# Editing a minibinder against an archaeal PilT/VapC superfamily protein

The target was a PilT/VapC superfamily protein from Archaea.

Target sequence: MVVVGMDTNALMMPVECDIRVFDELDRLFGRDLADTVVPSAVLDELDDLAGGHGEAATAASVGTDLAERCRVVETNVSYADDAIVELATDGEFDYVVTNDAPLRDRLLSHGVHVVSRQGETNLGIQSP

Starting minibinder: MTRREARDERAREPLRGLFREFERARAAGSPEAAELKELIRIVARVYGFQDEPEVQEILRRAA

Computed backbone of the complex, before any changes:
């Protein structure tokens, strides 16, 4: 069992990138071996984006539903990327899923493994 | 209504919204109709509804 932190774009990725994120996590880590965790700041950001328009709002609305498959953890940090980095550096995550290059670079610099888009429909692991 | 059926109905709400936008765009002759059709395909796959008759009917229509 590995603990996998989910950034906002990880949950929007199924719609925005046509990537089956949970199937890819099963491929990378084994069926049902990824314990997916969503910080409450990420849910708050998804709610904000779902109130907007277009594909991003649809992606965020779907992402909020997909978060029901995940374990939610409460955070006192307002910004989603800061919450992810804080939890990861506290050792709460074995991996983090994100396609945001600045967040990836912050995570790698703290010794945290990152799962991100690799090619058209797949995810790959990038190690520190 | 069971808890599973209630959850499944909530999951269909994003699709129903997209169905309405697609029909509106198609009736108006808007080029957005094709983009909305592709979005419907993707979202239906996310929820596992891709084989449902109402989804297949929409996907068969010319955009």
């Amino acid at each position: 069992m590995v603990v996998v932190g989910m950034d906002t774009n990880a949950l929007m990725m199924p719609v925005e990138c046509d990537i089956r994120v949970f199937d890819e996590l099963d491929r990378l880590f084994g069926r049902d071996l990824a314990d997916t965790v969503v910080p409450s700041a990420v849910l708050d950001e998804l709610d904000d984006l779902a109130g907007g328009h277009g594909e991003a709002a649809t992606a965020a609305s779907v992402g909020t539903d997909l978060a029901e498959r995940c374990r939610v953890v409460e955070t006192n940090v307002s910004y989603a990327d800061d919450a992810i980095v804080e939890l990861a550096t506290d050792g709460e995550f074995d991996y983090v899923v994100t396609n945001d290059a600045p967040l990836r670079d912050r995570l790698l610099s703290h010794g945290v493994h990152v799962v991100s888009r690799q090619g058209e429909t797949n995810l790959g692991i990038q190690s520190p | 209504m069971t808890r599973r059926e209630a959850r499944d109905e909530r999951a269909r709400e994003p699709l129903r919204g997209l169905f309405r936008e697609f029909e509106r765009a198609r009736a108006a002759g808007s080029p957005e109709a094709a983009e909305l059709k592709e979005l419907i395909r993707i979202v239906a796959r996310v929820y596992g509804f891709q084989d449902e008759p109402e989804v297949q009917e929409i996907l068969r229509r010319a955009a």

All structures and binding outcomes described here were predicted by computation, and none was measured.

## Mutant 1: L39H

L39, on the binder's second helix, rested against target T58 in the starting design. With histidine in its place, computed binding went down sharply. The mutant could not be placed on the target with confidence, so it offered no new contacts to interpret. A polar ring was probably a poor substitute for leucine against the methyl group of threonine. The starting sequence remained the working design.

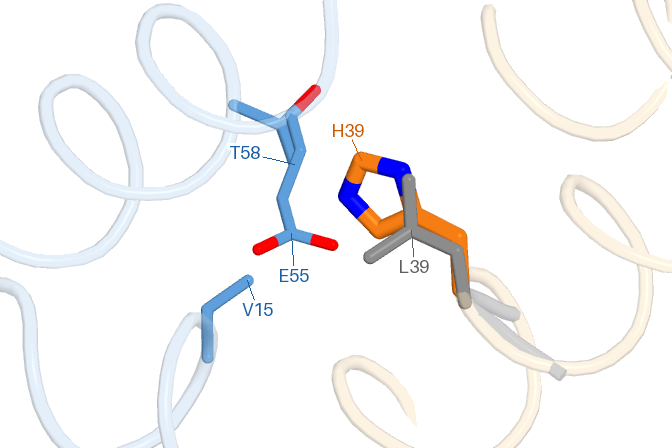
L39H laid onto the earlier design's pose near target V15, E55 and T58, with the old side chain in gray, the new one in orange and target residues in blue. Dashes in these pictures mark polar contacts in a single prediction; a bond that most other predictions lack is treated as absent in the text.

## Mutant 2: P14L

The binder's P14, in the first helix, only grazed target S61 and D65. Changing it to leucine was predicted to strengthen binding. L14 made similarly light contact, now with target T58 and V62, while binder R7 began to pack against target D65. Proline lacks the backbone NH that helical hydrogen bonds use, so the gain may have come from a more regular helix as much as from the new side chain. P14L entered the working design.

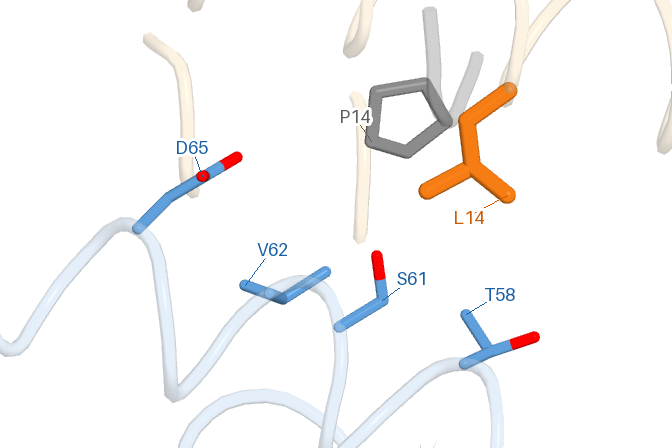
P14L on the binder, with target T58, S61, V62 and D65.

## Mutant 3: I42Y

This edit put tyrosine in place of the binder's I42, a second-helix residue that lay against target V15 and D18. By the model, the mutant was far less likely to bind than the working design. No reliable pose emerged. The large phenol ring may not have fitted the space that isoleucine occupied, and the edit was dropped.

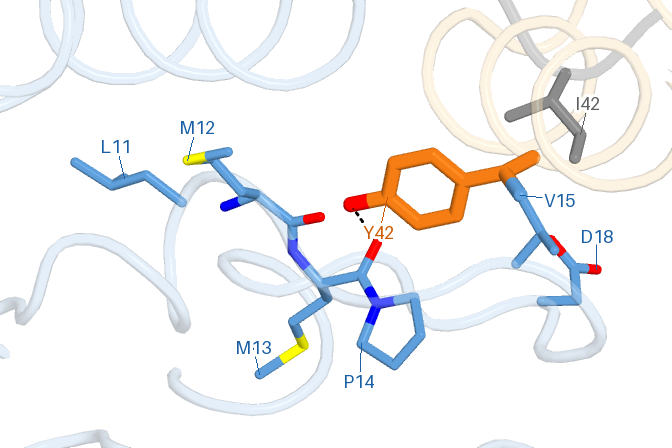
I42Y, with target L11, M12, M13, P14, V15 and D18.

## Mutant 4: I42E

The same isoleucine, packed against target V15 and D18, was changed to glutamate. The edit was predicted to be deleterious. E42 lost that packing and sat near target E55, another negative charge. Repulsion probably added to the loss of a nonpolar contact, and together with the tyrosine result this suggested that the site suited a moderately sized aliphatic side chain. I42 stayed.

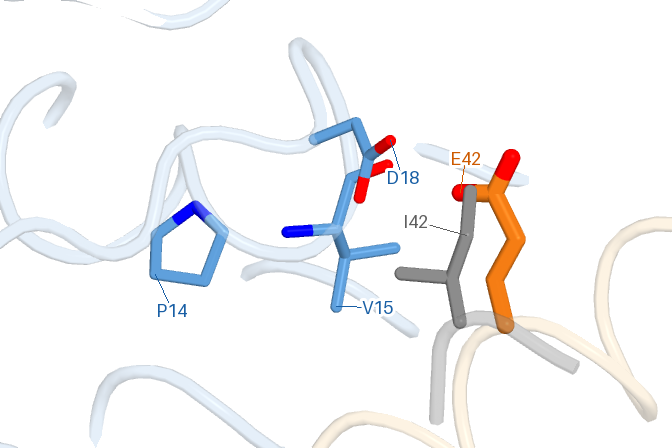
I42E, with target P14, V15 and D18.

## Mutant 5: L18A

L18 on the binder's first helix, in marginal contact with target T58, was shortened to alanine. Computed binding went down. A18 had no consistent contact with the target. Leucine may have mattered through that light touch or by supporting the binder's own helices, and it was retained.

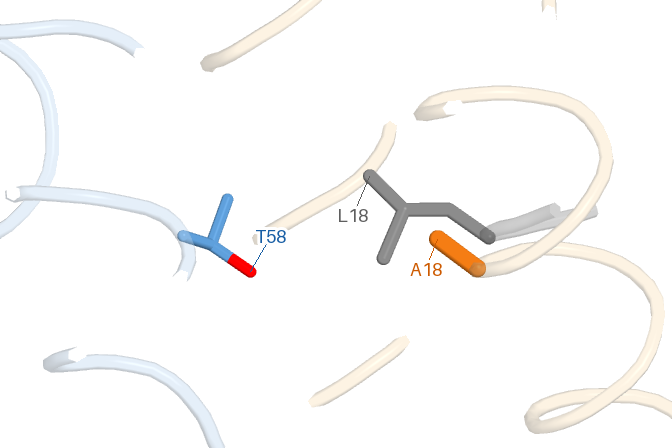
L18A, with target T58.

## Mutant 6: R10I

Isoleucine replaced the binder's R10, which reached from the first helix to form a salt bridge with target D65. This was predicted to be severely damaging. The model found no dependable arrangement of the complex. A short, uncharged side chain could not pair with aspartate, so loss of the salt bridge was the likely cause. The working design kept R10.

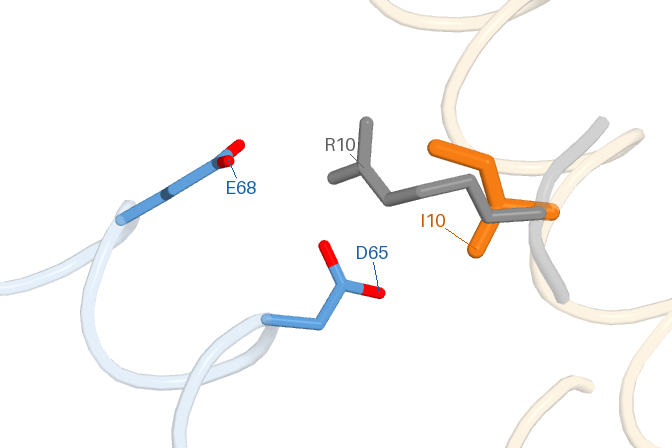
R10I, with target D65 and E68.

## Mutant 7: L14W

The binder's L14, which brushed target T58 and V62, was enlarged to tryptophan. The change was predicted to weaken binding. The binder adopted a different pose, with W14 lying against target L49 and A56. The indole was perhaps too bulky for the original arrangement, and its new contacts apparently did not make up for the move. Leucine was kept.

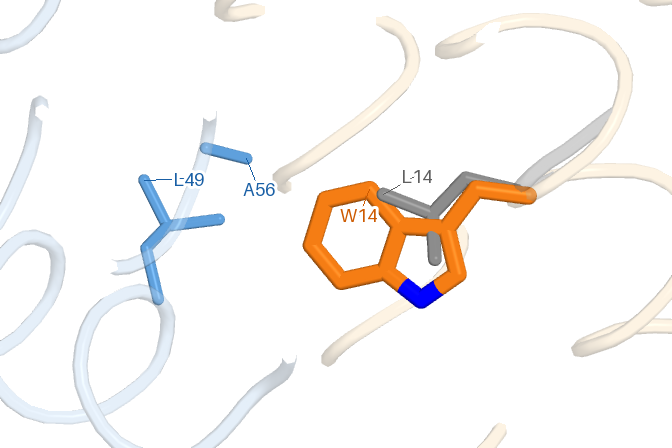
L14W, with the old binder laid onto the new pose and target L49 and A56 drawn.

## Mutant 8: R10P

Binder R10, the salt-bridge partner of target D65, was changed to proline. Computed binding fell steeply. As with isoleucine, there was no trustworthy pose. Proline may also have distorted the first helix, but both substitutions removed the positive charge, which made the missing salt bridge the simplest shared explanation. The edit was discarded.

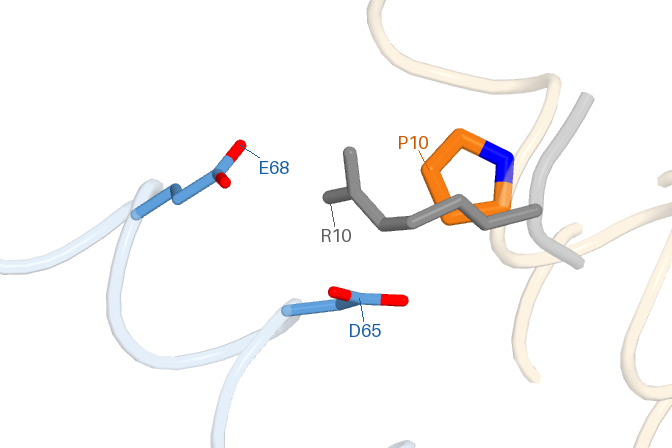
R10P, with target D65 and E68.

## Mutant 9: L18F

Phenylalanine took the place of binder L18, which only just reached target T58. The model rated this mutant less likely to bind. F18 did pack against T58, so the contacts alone did not explain the decline. Since both a smaller and a larger residue fared worse, leucine's shape may have suited the local packing, including that within the binder. L18 stayed.

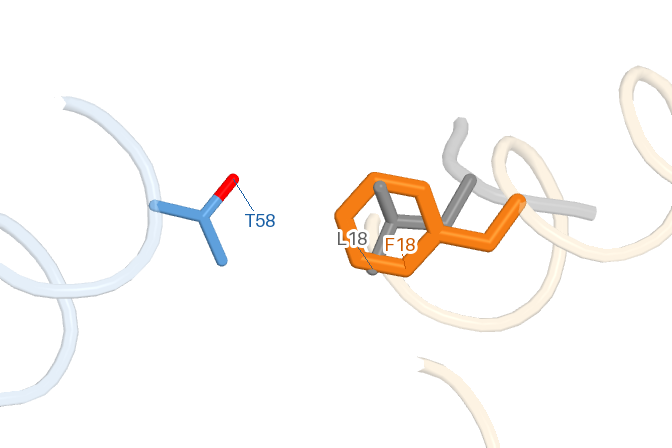
L18F, with target T58.

## Mutant 10: Y47M

Y47, on the binder's second helix, packed against target V62 and D65 and hydrogen-bonded to D65. Methionine there was predicted to be tolerated, with binding about level with the working design. M47 gave up the D65 contacts and lay against target V62 and L66. Elsewhere, binder R7 met target E68, and binder R45 gained hydrogen bonds to the backbone of target D18 and, through its own backbone, to target R20. These gains may have offset the loss. The edit was not carried forward.

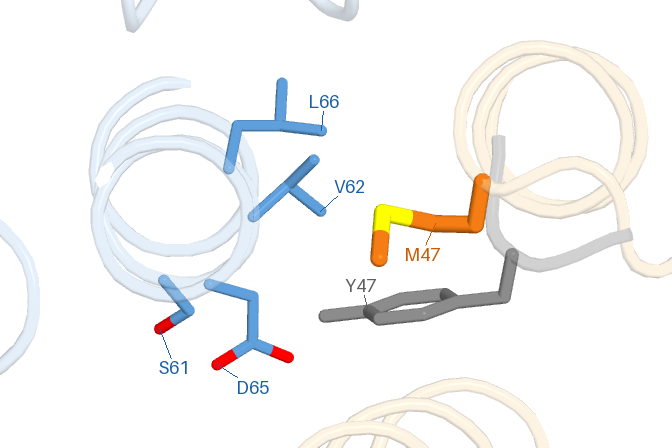
Y47M, with target S61, V62, D65 and L66.

## Mutant 11: V46I

The binder's V46, on the second helix against target V62 and L66, was extended by one carbon to isoleucine. Computed binding went up. I46 kept the contact with V62 and reached target P14 and V15 in place of L66. It probably filled the nonpolar space between these two helical parts of the target more fully, while keeping valine's branched shape. V46I joined P14L in the working design.

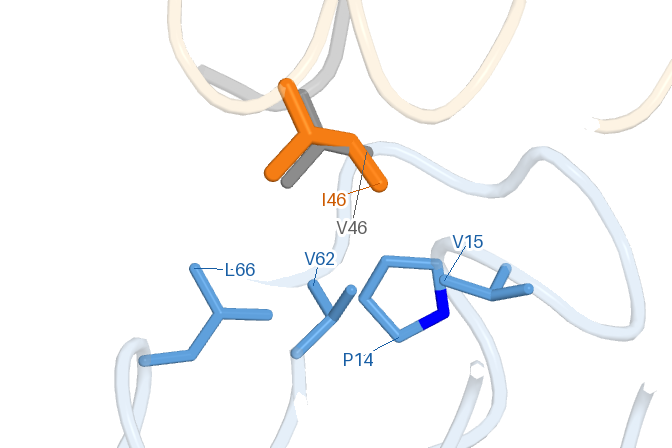
V46I, with target P14, V15, V62 and L66.

## Mutant 12: E9R

This edit reversed the charge of E9, a residue of the binder's first helix with no lasting target contact. It was predicted to be neutral. R9 did not engage the target either, which suggested that added positive charge was of little use without an acidic partner in reach. The working design was unchanged.

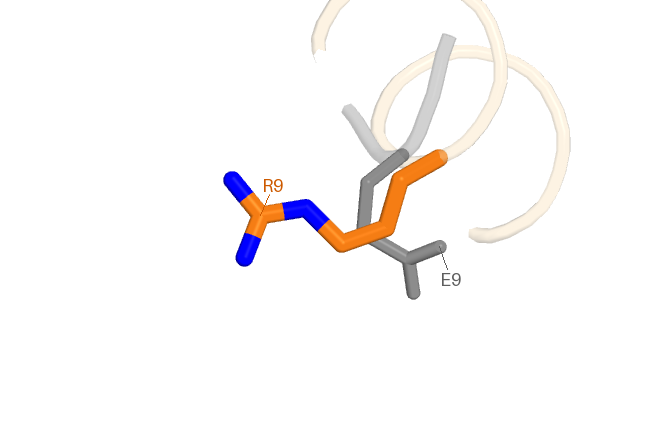
E9R, with no target residue close enough to be drawn.

## Mutant 13: A63V

A63, the binder's last residue, lay in a loop without any regular target contact and was changed to valine. The edit was predicted to be beneficial. V63 also stayed off the target, but binder R10 gained a salt bridge with target E68, and binder V43 packed against target V62, as it had in the starting design. The effect was presumably indirect, perhaps a small change in how the helices settled, though the contacts did not show how. A63V was added to the working design.

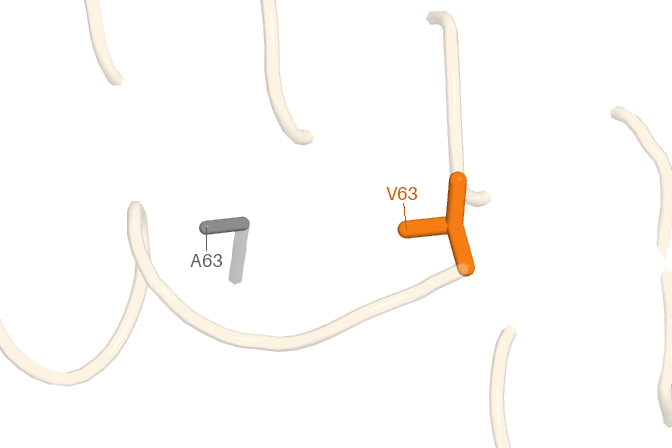
A63V, with the old binder laid onto the new pose and no target residue near enough to be drawn.

## Mutant 14: A25L

Leucine replaced A25, which sat on the binder's first helix clear of the target. Computed binding stayed about the same. L25 found no stable partner on the target, so its extra nonpolar surface probably added nothing to the interface. The edit was not kept.

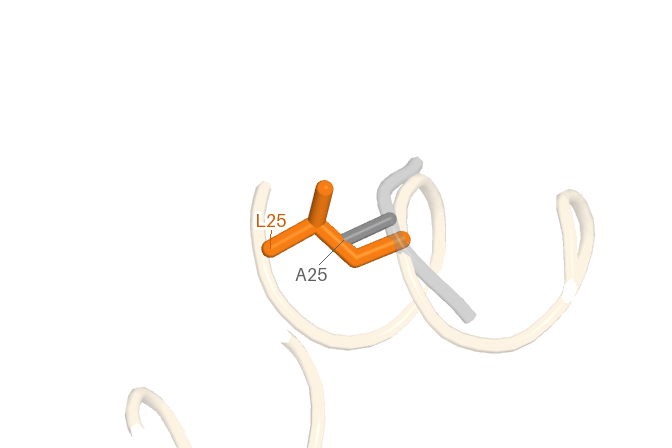
A25L, with no target residue within drawing range.

## Mutant 15: I46M

Binder I46, nestled against target P14, V15 and V62, was changed to methionine. This was predicted to weaken binding greatly. M46 touched the same residues and target L66 as well, while binder R45 lost its packing against target R20. Those changes hardly accounted for so large a drop. The long, flexible chain may have fitted less snugly than the compact, β-branched valine and isoleucine. The working design kept I46.

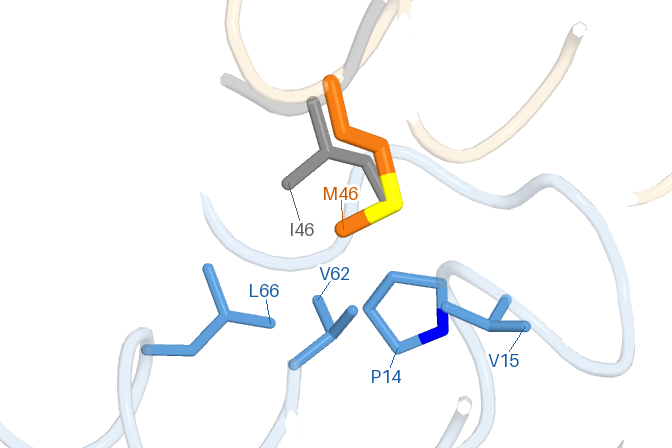
I46M, with target P14, V15, V62 and L66.

## Mutant 16: R24E

R24, on the binder's first helix and without a persistent target contact, became glutamate. By the model, the mutant was about as likely to bind as the working design. E24 was likewise out of contact, probably too distant for its charge to matter. R24 was left in place.

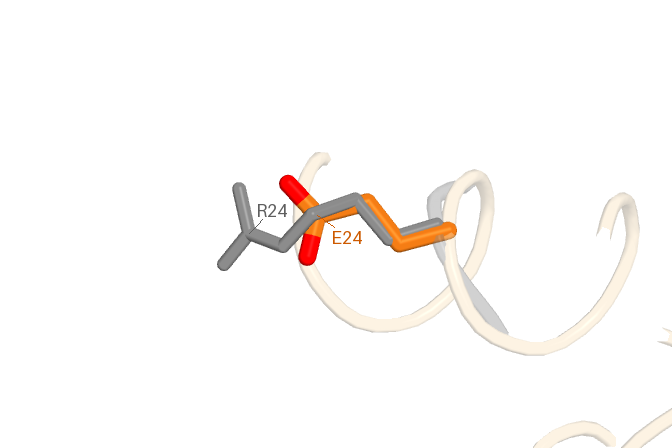
R24E, with no target residue near enough to appear.

## Mutant 17: R26Y

Tyrosine was substituted for R26, another first-helix residue of the binder that did not engage the target. The predicted effect was neutral. Y26 made no consistent contact either, as expected for a position outside the interface, and the edit was not adopted.

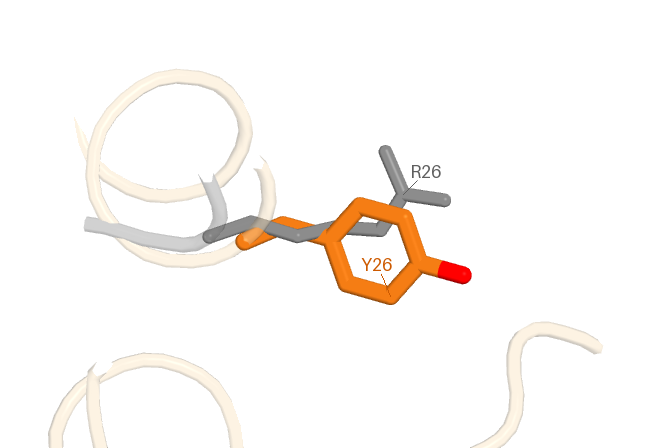
R26Y, with no target residue close enough to show.

## Mutant 18: R7E

The binder's R7, which leaned on target D65 from the first helix, was changed to glutamate. The edit was predicted to be damaging. E7 lay close to target E68. Unlike the charge reversals at binder positions 9 and 24, this one faced an acidic patch, where it probably replaced attraction with repulsion. R7 was retained.

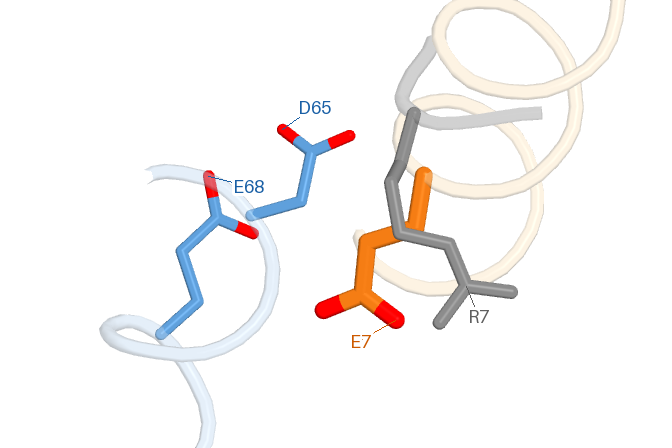
R7E, with target D65 and E68.

## The final design

The best design overall was mutant 13, carrying P14L, V46I and A63V. By the model it was far more likely to bind than the starting design, and its interface was predicted with confidence.

Final sequence: MTRREARDERARELLRGLFREFERARAAGSPEAAELKELIRIVARIYGFQDEPEVQEILRRAV

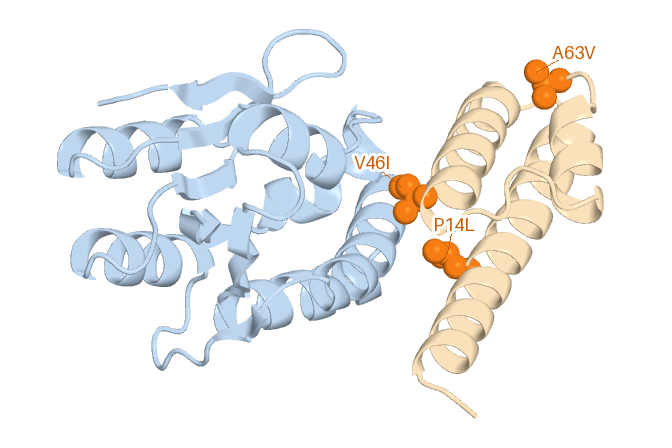
The final complex, with the target in pale blue, the binder in pale orange and the side chains changed by P14L, V46I and A63V as orange spheres.

## What this target wanted from a binder

The predictions favored compact aliphatic side chains along the binder's second helix. L39 lay against target E55 and T58, I42 against D18, V43 against V62, and I46 across P14, V15 and V62. Shape appeared to matter as much as hydrophobicity: at position 46, isoleucine was preferred to valine and strongly preferred to methionine. Position 47 accepted either tyrosine or methionine against target V62.

Around this core, the predictions favored positive charge facing the target's acidic residues, with binder R10 bridging to D65 and E68 and binder R7 beside D65. Binder R41 and R45 formed salt bridges with target D18, although no edit tested them. Leucine was the best residue tried at binder positions 14 and 18, and valine at 63 helped without touching the target.

The changes to avoid, by the model, were histidine at binder position 39, glutamate at 7 or 42, bulky aromatics at 14, 18 or 42, alanine at 18, proline at 10 or 14, and loss of R10. The edits at positions 9, 24, 25 and 26, away from the interface, left computed binding essentially unchanged.